Minibinder variants against a DUF2508 family protein from Oceanobacillus

The starting design is a 79-residue minibinder that sits against a largely helical surface of its target, a DUF2508 family protein from Oceanobacillus.

Target sequence: MAKKLKKKDMDQELLNALYQVEGEWRQLQDFVRKSIDPSRNGMKEELLARSKYLMLLKEARIRKVKATRF

Starting binder: SNPGFNPLAELRRFLSPEDYAAAQAALAKADDPKASKEERRDAIDTIKEVSSKLPDKISAQPSWSISQKLGVVEALLAN

Co-folded model of the target and the binder:
């Protein structure tokens, strides 16, 4: 029970994080690109979201997790 | 388990002293109100380059939760 169900729950947690962070990053990316003078905090927040996304994407590839959006 | 998990300590372990110092200097430049647009862009690019080295090292930690792995990424930008 535990290992099979635990892996499925962990993969779903990873997918949920991917969807959330991808959406956050795309919004921040668009905001920074459209700003005439983006704030230093906005540029750092976009970088943070990008870094989280790339890490989660790497994790999904290593775990061989399939999602409709990849 | 990870009873003593410290994301900053893990970050420092994954990065060379040179890379960690470069990222910290770049963060300071990105926060500098006197930095030019080009200097700020270069600083962000430096941080991107250093952070690109983390996913492989973080993924090699199979016992860490997703939240713990994200915390190490966050530690780079939190200083």
């Amino acid at each position: 029970m535990a290992k099979k169900l635990k892996k499925k729950d962990m993969d779903q947690e990873l997918l949920n994080a991917l969807y959330q962070v991808e959406g956050e990053w795309r919004q921040l990316q668009d905001f920074v690109r459209k700003s005439i003078d983006p704030s230093r905090n906005g540029m750092k927040e976009e970088l943070l979201a990008r870094s989280k996304y790339l890490m989660l994407l790497k994790e999904a590839r290593i775990r061989k997790v399939k999602a409709t959006r990849f | 388990s990870n009873p003593g998990f410290n994301p900053l300590a893990e970050l420092r372990r994954f990065l060379s002293p040179e890379d960690y110092a470069a990222a910290q200097a770049a963060l300071a430049k990105a926060d500098d109100p006197k930095a030019s647009k080009e200097e700020r862009r270069d600083a962000i690019d430096t941080i991107k380059e250093v952070s690109s080295k983390l996913p492989d090292k973080i993924s090699a930690q199979p016992s860490w939760s997703i939240s713990q792995k994200l915390g190490v990424v966050e530690a780079l930008l939190a200083n």

Binder helices 3 and 4 cover a hydrophobic strip that includes target Met43, Leu47, Leu48, Met55 and Leu56. Salt bridges to target Lys52, Lys58 and Glu59 border the strip, and binder helix 2 adds another to target Lys44.

All structures and binding effects here are computed predictions, not experimental findings. Mutations are always in the binder. Each variant is built on and compared with the reference, the best design so far, and its mutations carry forward only if it becomes the new reference.

1. Binder Ser59, in helix 3, hydrogen-bonds to target Glu59. What does Ser59Asn do? Prediction: The calculation has no clear preference. Asparagine keeps the hydrogen bond and also reaches target Lys58 and Ile62, but this extra contact from a polar side chain appears to be worth little.

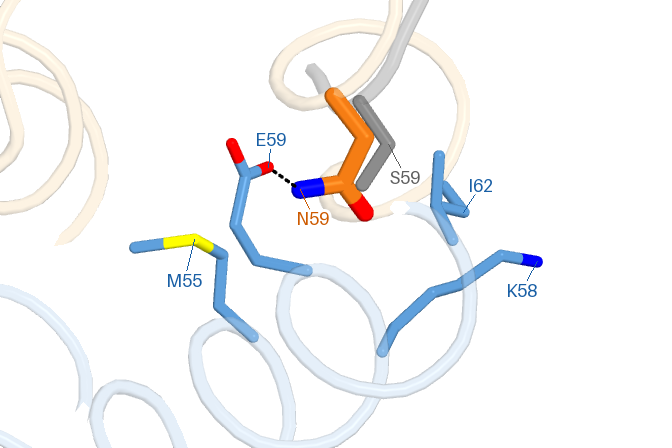
Ser59Asn, with the old side chain in gray, the new one in orange, and target Met55, Lys58, Glu59 and Ile62 in blue. Throughout, dashed lines are the polar contacts of just the one model drawn; a bond that most other predictions lack is treated as absent in the text.

2. Binder Pro33, in a loop, grazes target Arg40, while Ile66 in helix 4 rests against target Glu13, Leu14 and Leu56. How do Pro33Tyr and Ile66Arg fare together? Prediction: The pair is strongly disfavored, and the binder cannot be placed reliably. Forcing a charge against two leucines is a plausible cause, although the two mutations' effects cannot be separated.

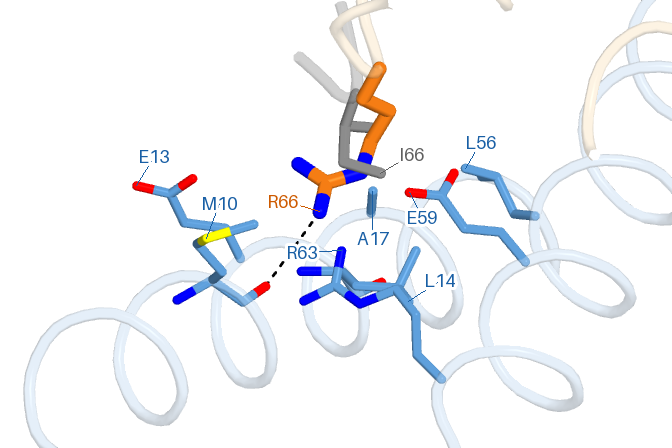
Ile66Arg among target residues including Glu13, Leu14, Ala17 and Leu56.

3. Binder Pro55, in helix 3, lies against target Met55 and Lys58. What follows from Pro55Asn? Prediction: The variant is about level with the reference. Asparagine stays on target Met55 and hydrogen-bonds to the backbone of target Ser51. Losses elsewhere may offset that bond, including the salt bridge from binder Asp31 to target Lys44.

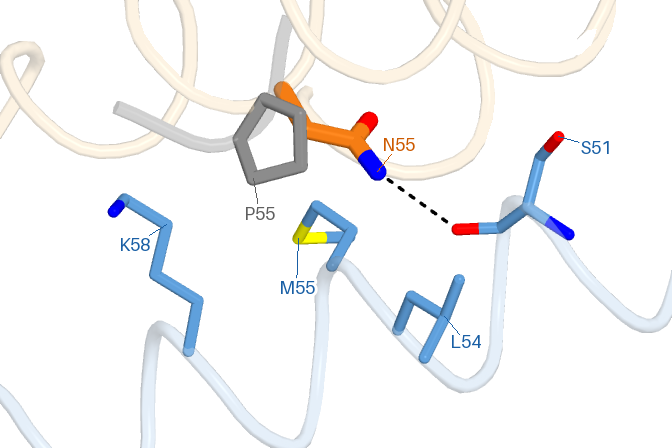
Pro55Asn beside target Ser51, Leu54, Met55 and Lys58.

4. Binder Lys48, in helix 3, touches target Leu47 and the like-charged Arg50. Binder Leu70, in helix 4, meets target Lys52, Met55 and Leu56. What happens with Lys48Trp plus Leu70Tyr? Prediction: The calculation disfavors the combination. Both rings keep the old partners and the charge repulsion goes, but binder Ile66 loses target Leu56 and binder Val73 loses target Lys52. Added bulk may be displacing helix 4.

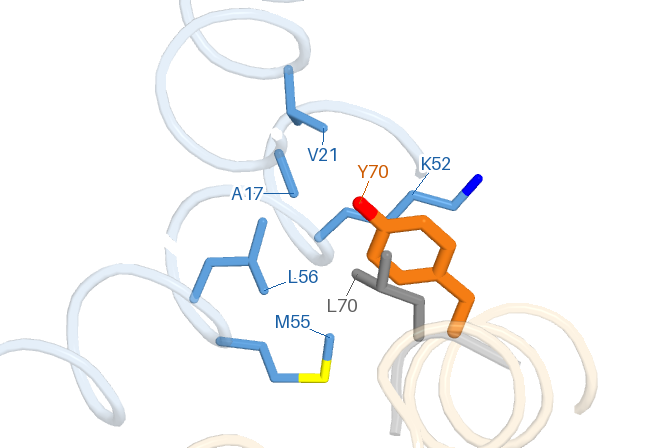
Leu70Tyr with target Ala17, Val21, Lys52, Met55 and Leu56.

5. Binder Ala30, in helix 2, only just reaches target Arg40. How does Ala30Leu compare? Prediction: It is favored by the calculation and becomes the reference. Leucine settles against target Met43, probably adding hydrophobic contact beyond alanine's reach. This apparently outweighs some lost packing nearby, such as that of binder Asp31 against target Lys44.

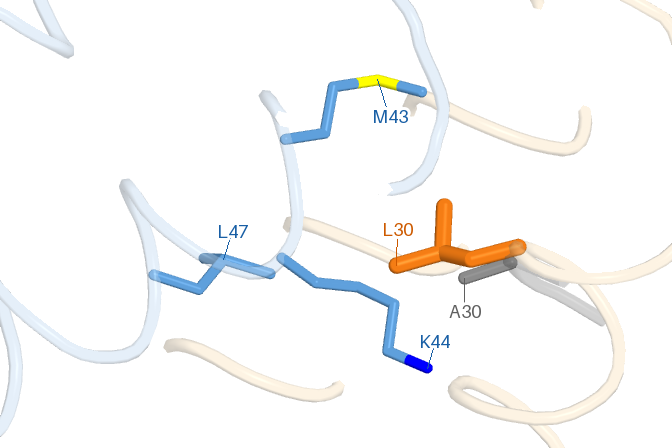
Ala30Leu near target Met43, Lys44 and Leu47.

6. Binder Ser59 still hydrogen-bonds to target Glu59. What is the effect of Ser59Trp? Prediction: The mutation is strongly disfavored, and no dependable bound arrangement emerges. Since serine and asparagine both fit here, the large indole ring probably needs more room than the site offers.

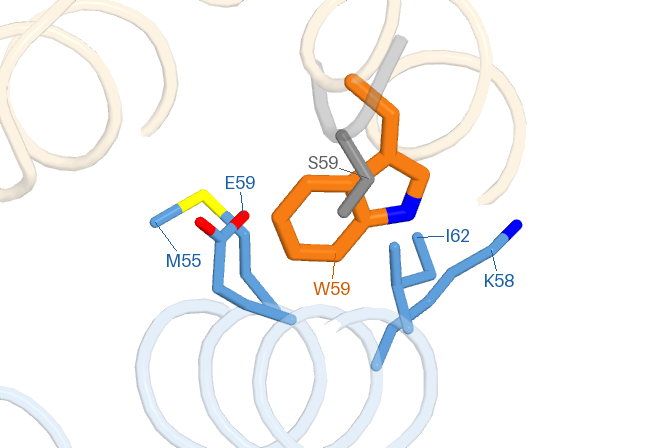
Ser59Trp with target Met55, Lys58, Glu59 and Ile62.

7. Binder Leu30 contacts target Met43, and binder Val73 in helix 4 sits against target Ser51, Lys52 and Met55. What comes of Leu30Ile with Val73Phe? Prediction: The calculation disfavors this variant by a wide margin. Isoleucine contacts target Lys44 instead, and phenylalanine keeps target Ser51 and Met55 but loses Lys52. The ring may crowd the middle of the interface, though altered branching at binder position 30 could also matter.

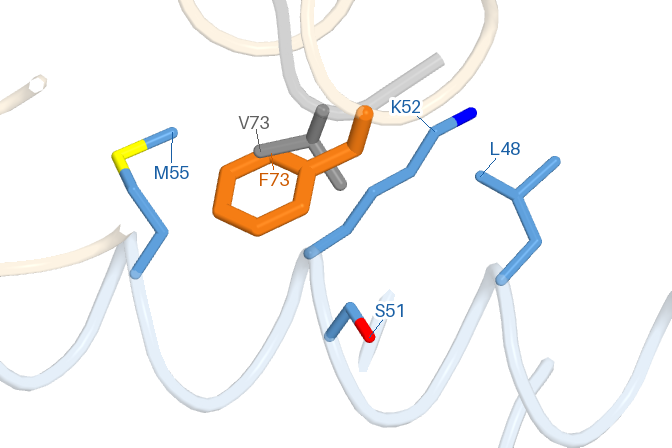
Val73Phe facing target Leu48, Ser51, Lys52 and Met55.

8. Binder Asp32, in a loop, brushes target Arg40. The binder's own Arg40, in helix 3, now forms a salt bridge with target Asp37. Where do Asp32Trp and Arg40Lys leave the design? Prediction: It is neither favored nor disfavored. Tryptophan finds no lasting partner, and lysine only skims target Asp37 and Met43, suggesting that this peripheral salt bridge contributes little.

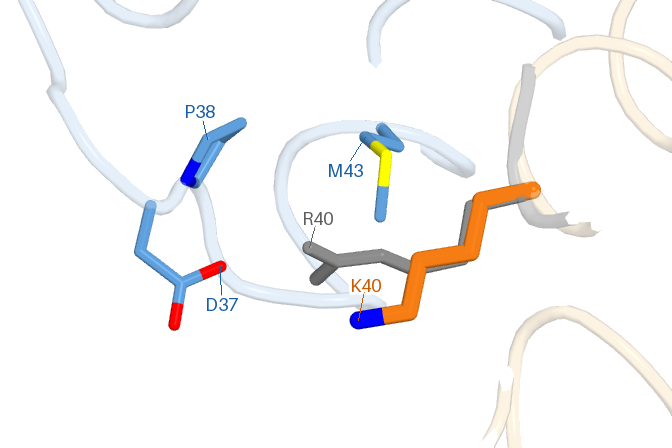
Arg40Lys near target Asp37, Pro38 and Met43.

9. Binder Asp56, in helix 3, forms a salt bridge with target Lys58. How does the design respond to Asp56Gln? Prediction: Its standing is essentially unchanged. Neutral glutamine retains only a faint contact with that lysine. The charge pair may be worth little because water competes for both partners.

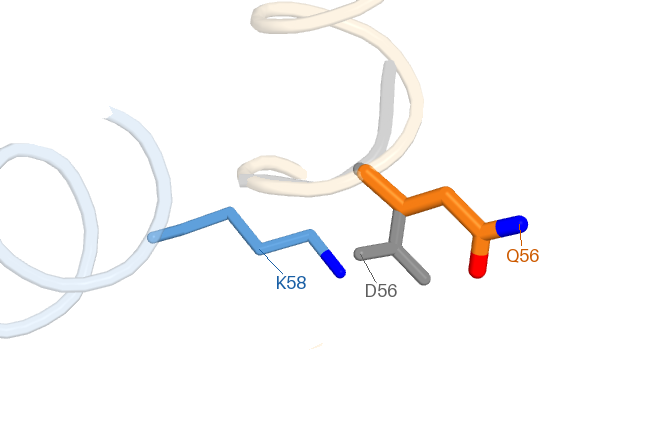
Asp56Gln beside target Lys58.

10. Binder Lys69, in helix 4, lies along target Met55 and forms a salt bridge with target Glu59, close to the like-charged target Arg63. What does Lys69Ala do? Prediction: It is heavily disfavored, leaving the binder's placement uncertain. Lysine probably serves twice here, packing with its hydrocarbon stem and pairing with its charged tip, and alanine can replace neither role.

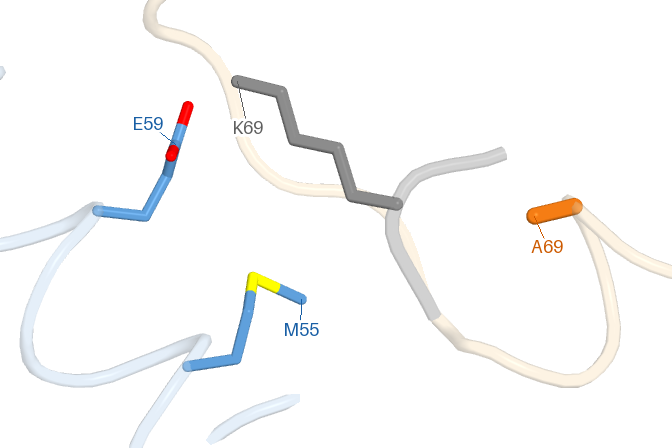
Lys69Ala laid onto the earlier design's pose, with target Met55 and Glu59.

11. Binder Ile44, in helix 3, covers target Met43 and Leu47. How does Ile44Tyr fare? Prediction: The calculation rates the two designs about equally. Tyrosine keeps both partners and adds packing and a hydrogen bond with target Glu46. There seems to be room for a ring, but the new bond may only repay the cost of shedding water.

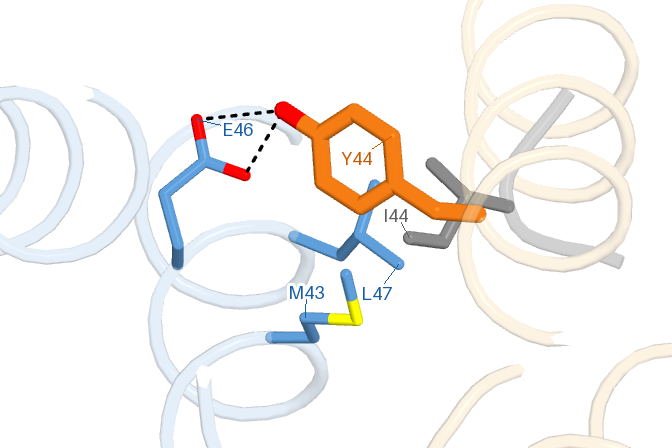
Ile44Tyr with target Met43, Glu46 and Leu47.

12. Binder Pro55 touches target Met55 and Lys58, and binder Ser59 hydrogen-bonds to target Glu59. What results from Pro55Asp with Ser59Val? Prediction: The pair is favored, and both mutations join Leu30 in the reference. Aspartate keeps proline's partners, while valine trades the hydrogen bond for packing against target Met55, Lys58, Glu59 and Ile62. Binder Ser52 also gains a backbone hydrogen bond to target Lys58. Compact nonpolar packing and a negative charge near that lysine could each help.

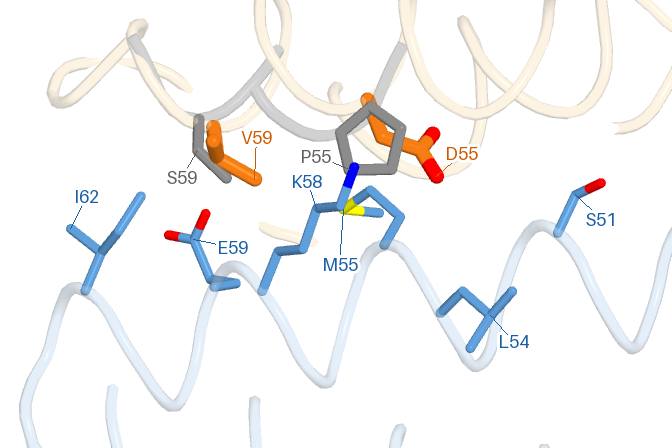
Ser59Val and Pro55Asp with target Ser51, Leu54, Met55, Lys58, Glu59 and Ile62.

13. Binder Glu74, in helix 4, contacts target Leu48 and forms a salt bridge with target Lys52. What is the effect of Glu74Gly? Prediction: No clear difference appears. Glycine gives up the salt bridge and scarcely reaches target Leu48, so the glutamate's interactions seem dispensable.

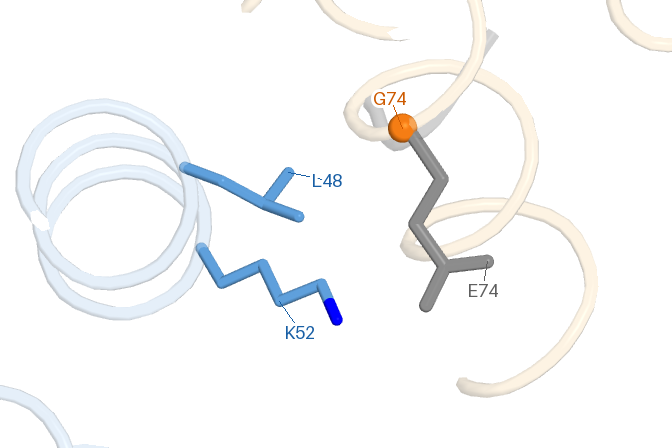
Glu74Gly beside target Leu48 and Lys52.

14. Binder Lys48 still lies against target Leu47 and the positively charged Arg50. How does Lys48Phe compare? Prediction: The calculation is roughly indifferent. Phenylalanine keeps both contacts without the repulsion, but binder Ile47 loses target Leu47, and binder Ser51 and Ser52 lose hydrogen bonds to the target. These effects may cancel.

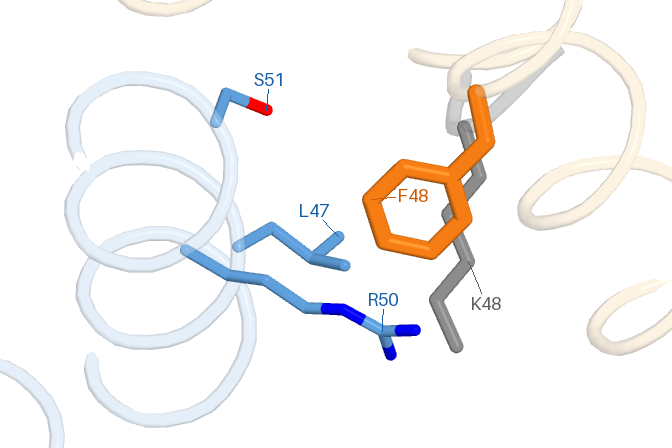
Lys48Phe near target Leu47, Arg50 and Ser51.

15. Binder Pro33 lightly touches target Arg40, and binder Val59 sits among target Met55, Lys58, Glu59 and Ile62. What happens with Pro33Trp plus Val59Tyr? Prediction: This variant is disfavored. Both new residues keep the old partners, yet binder Ser51 and Ser52 lose their hydrogen bonds to the target. Because tryptophan hardly engages the target, tyrosine's bulk is the likelier cause, though it is not tested alone.

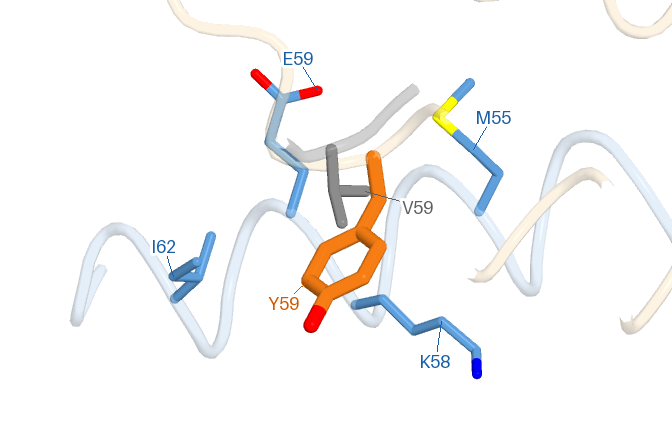
Val59Tyr with target Met55, Lys58, Glu59 and Ile62.

16. Binder Val59 and Leu70 both touch target Met55, with the valine also meeting target Lys58, Glu59 and Ile62, and the leucine target Lys52 and Leu56. What follows from Val59Phe with Leu70Trp? Prediction: The calculation strongly disfavors the pair. Tryptophan reaches target Val21, but phenylalanine loses target Glu59 and neither ring retains target Met55. One or both may be too large to fit around that methionine.

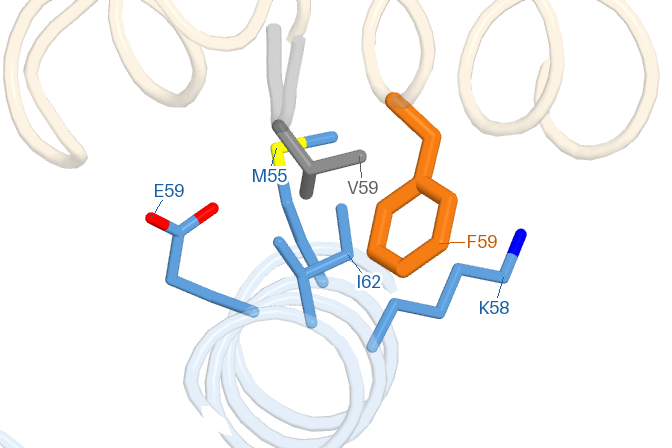
Val59Phe with target Met55, Lys58, Glu59 and Ile62.

17. Binder Ile47, in helix 3, rests on target Leu47. What does Ile47Leu do? Prediction: The result is a near tie. The new side chain makes the same contact, suggesting that either branching pattern suits this hydrophobic spot.

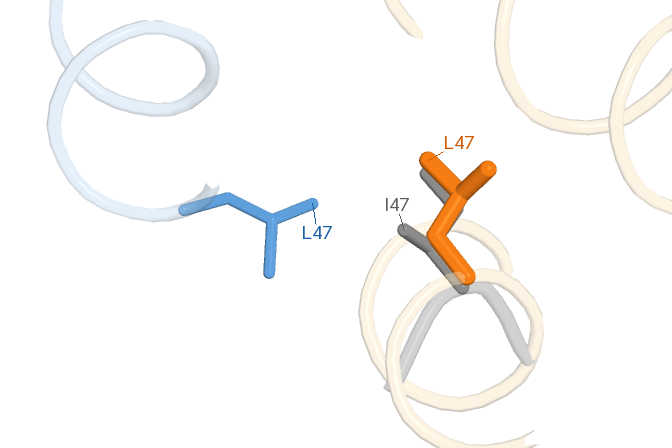
Ile47Leu facing target Leu47.

18. Binder Leu77, in helix 4, contacts target Leu48 in the current reference. How does Leu77Phe fare? Prediction: The calculation favors it, and it enters the reference. Phenylalanine spans target Leu47, Leu48 and Ser51, and binder Leu27 gains contact with target Lys44. The ring probably covers the hydrophobic strip more fully, even though binder Glu74 loses touch with target Leu48.

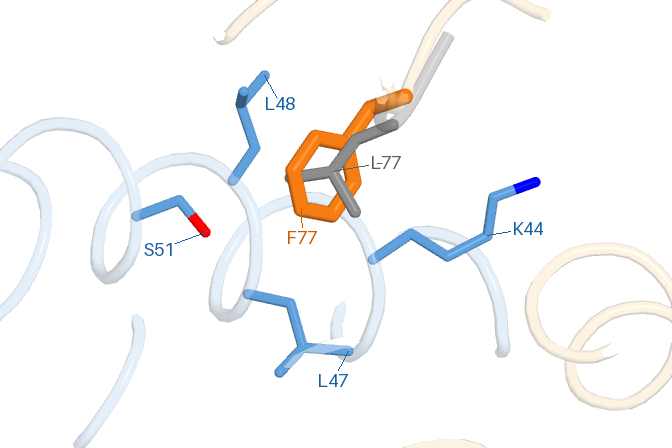
Leu77Phe with target Lys44, Leu47, Leu48 and Ser51.

19. Binder Asp55 lies against target Met55 and Lys58. What comes of Asp55Asn? Prediction: Neither design is clearly preferred, so aspartate stays. Asparagine keeps target Met55 and hydrogen-bonds to the backbone of target Ser51, while binder Ser52 loses its hydrogen bonding to target Lys58. The negative charge seems unnecessary, which points indirectly to binder Val59 as the main contributor in variant 12.

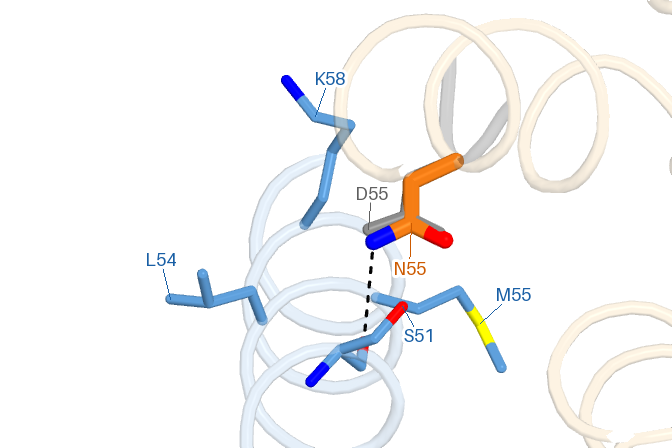
Asp55Asn beside target Ser51, Leu54, Met55 and Lys58.

The best design overall is variant 18, which carries Ala30Leu, Pro55Asp, Ser59Val and Leu77Phe. The calculation strongly favors it over the starting design and models its interface with confidence.

Final binder: SNPGFNPLAELRRFLSPEDYAAAQAALAKLDDPKASKEERRDAIDTIKEVSSKLDDKIVAQPSWSISQKLGVVEALFAN

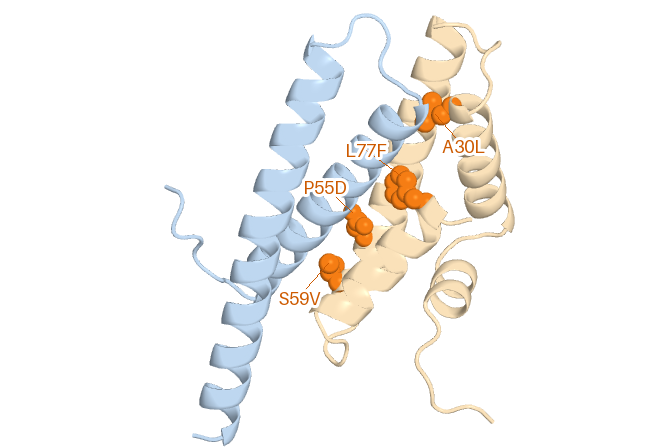
The whole final complex, with the target in pale blue, the binder in pale orange and side chains that differ from the start as orange spheres.

Against this target, the predictions favor hydrophobic side chains sized to each site. Around target Met55, that means the aliphatic binder residues Ile58, Val59, Leu70 and Val73, with Ile66 nearby on target Leu14 and Leu56. Toward target Met43, Lys44, Leu47 and Leu48 there appears to be more room. Leucine is favored over alanine at binder position 30, as is phenylalanine over leucine at 77, while rings at binder positions 44 and 48 are merely tolerated.

Among the charged binder residues tested, Lys69 matters most to predicted binding, probably because it combines packing on target Met55 with a salt bridge to target Glu59. The salt bridges from binder positions 56 and 74 can each be given up at little computed cost, and position 55 accepts proline, aspartate or asparagine.

The predictions argue against trimming binder Lys69 to alanine or placing an aromatic ring at binder position 59. They also caution against rings at binder positions 70 and 73 and arginine at 66, although that evidence comes only from paired mutations.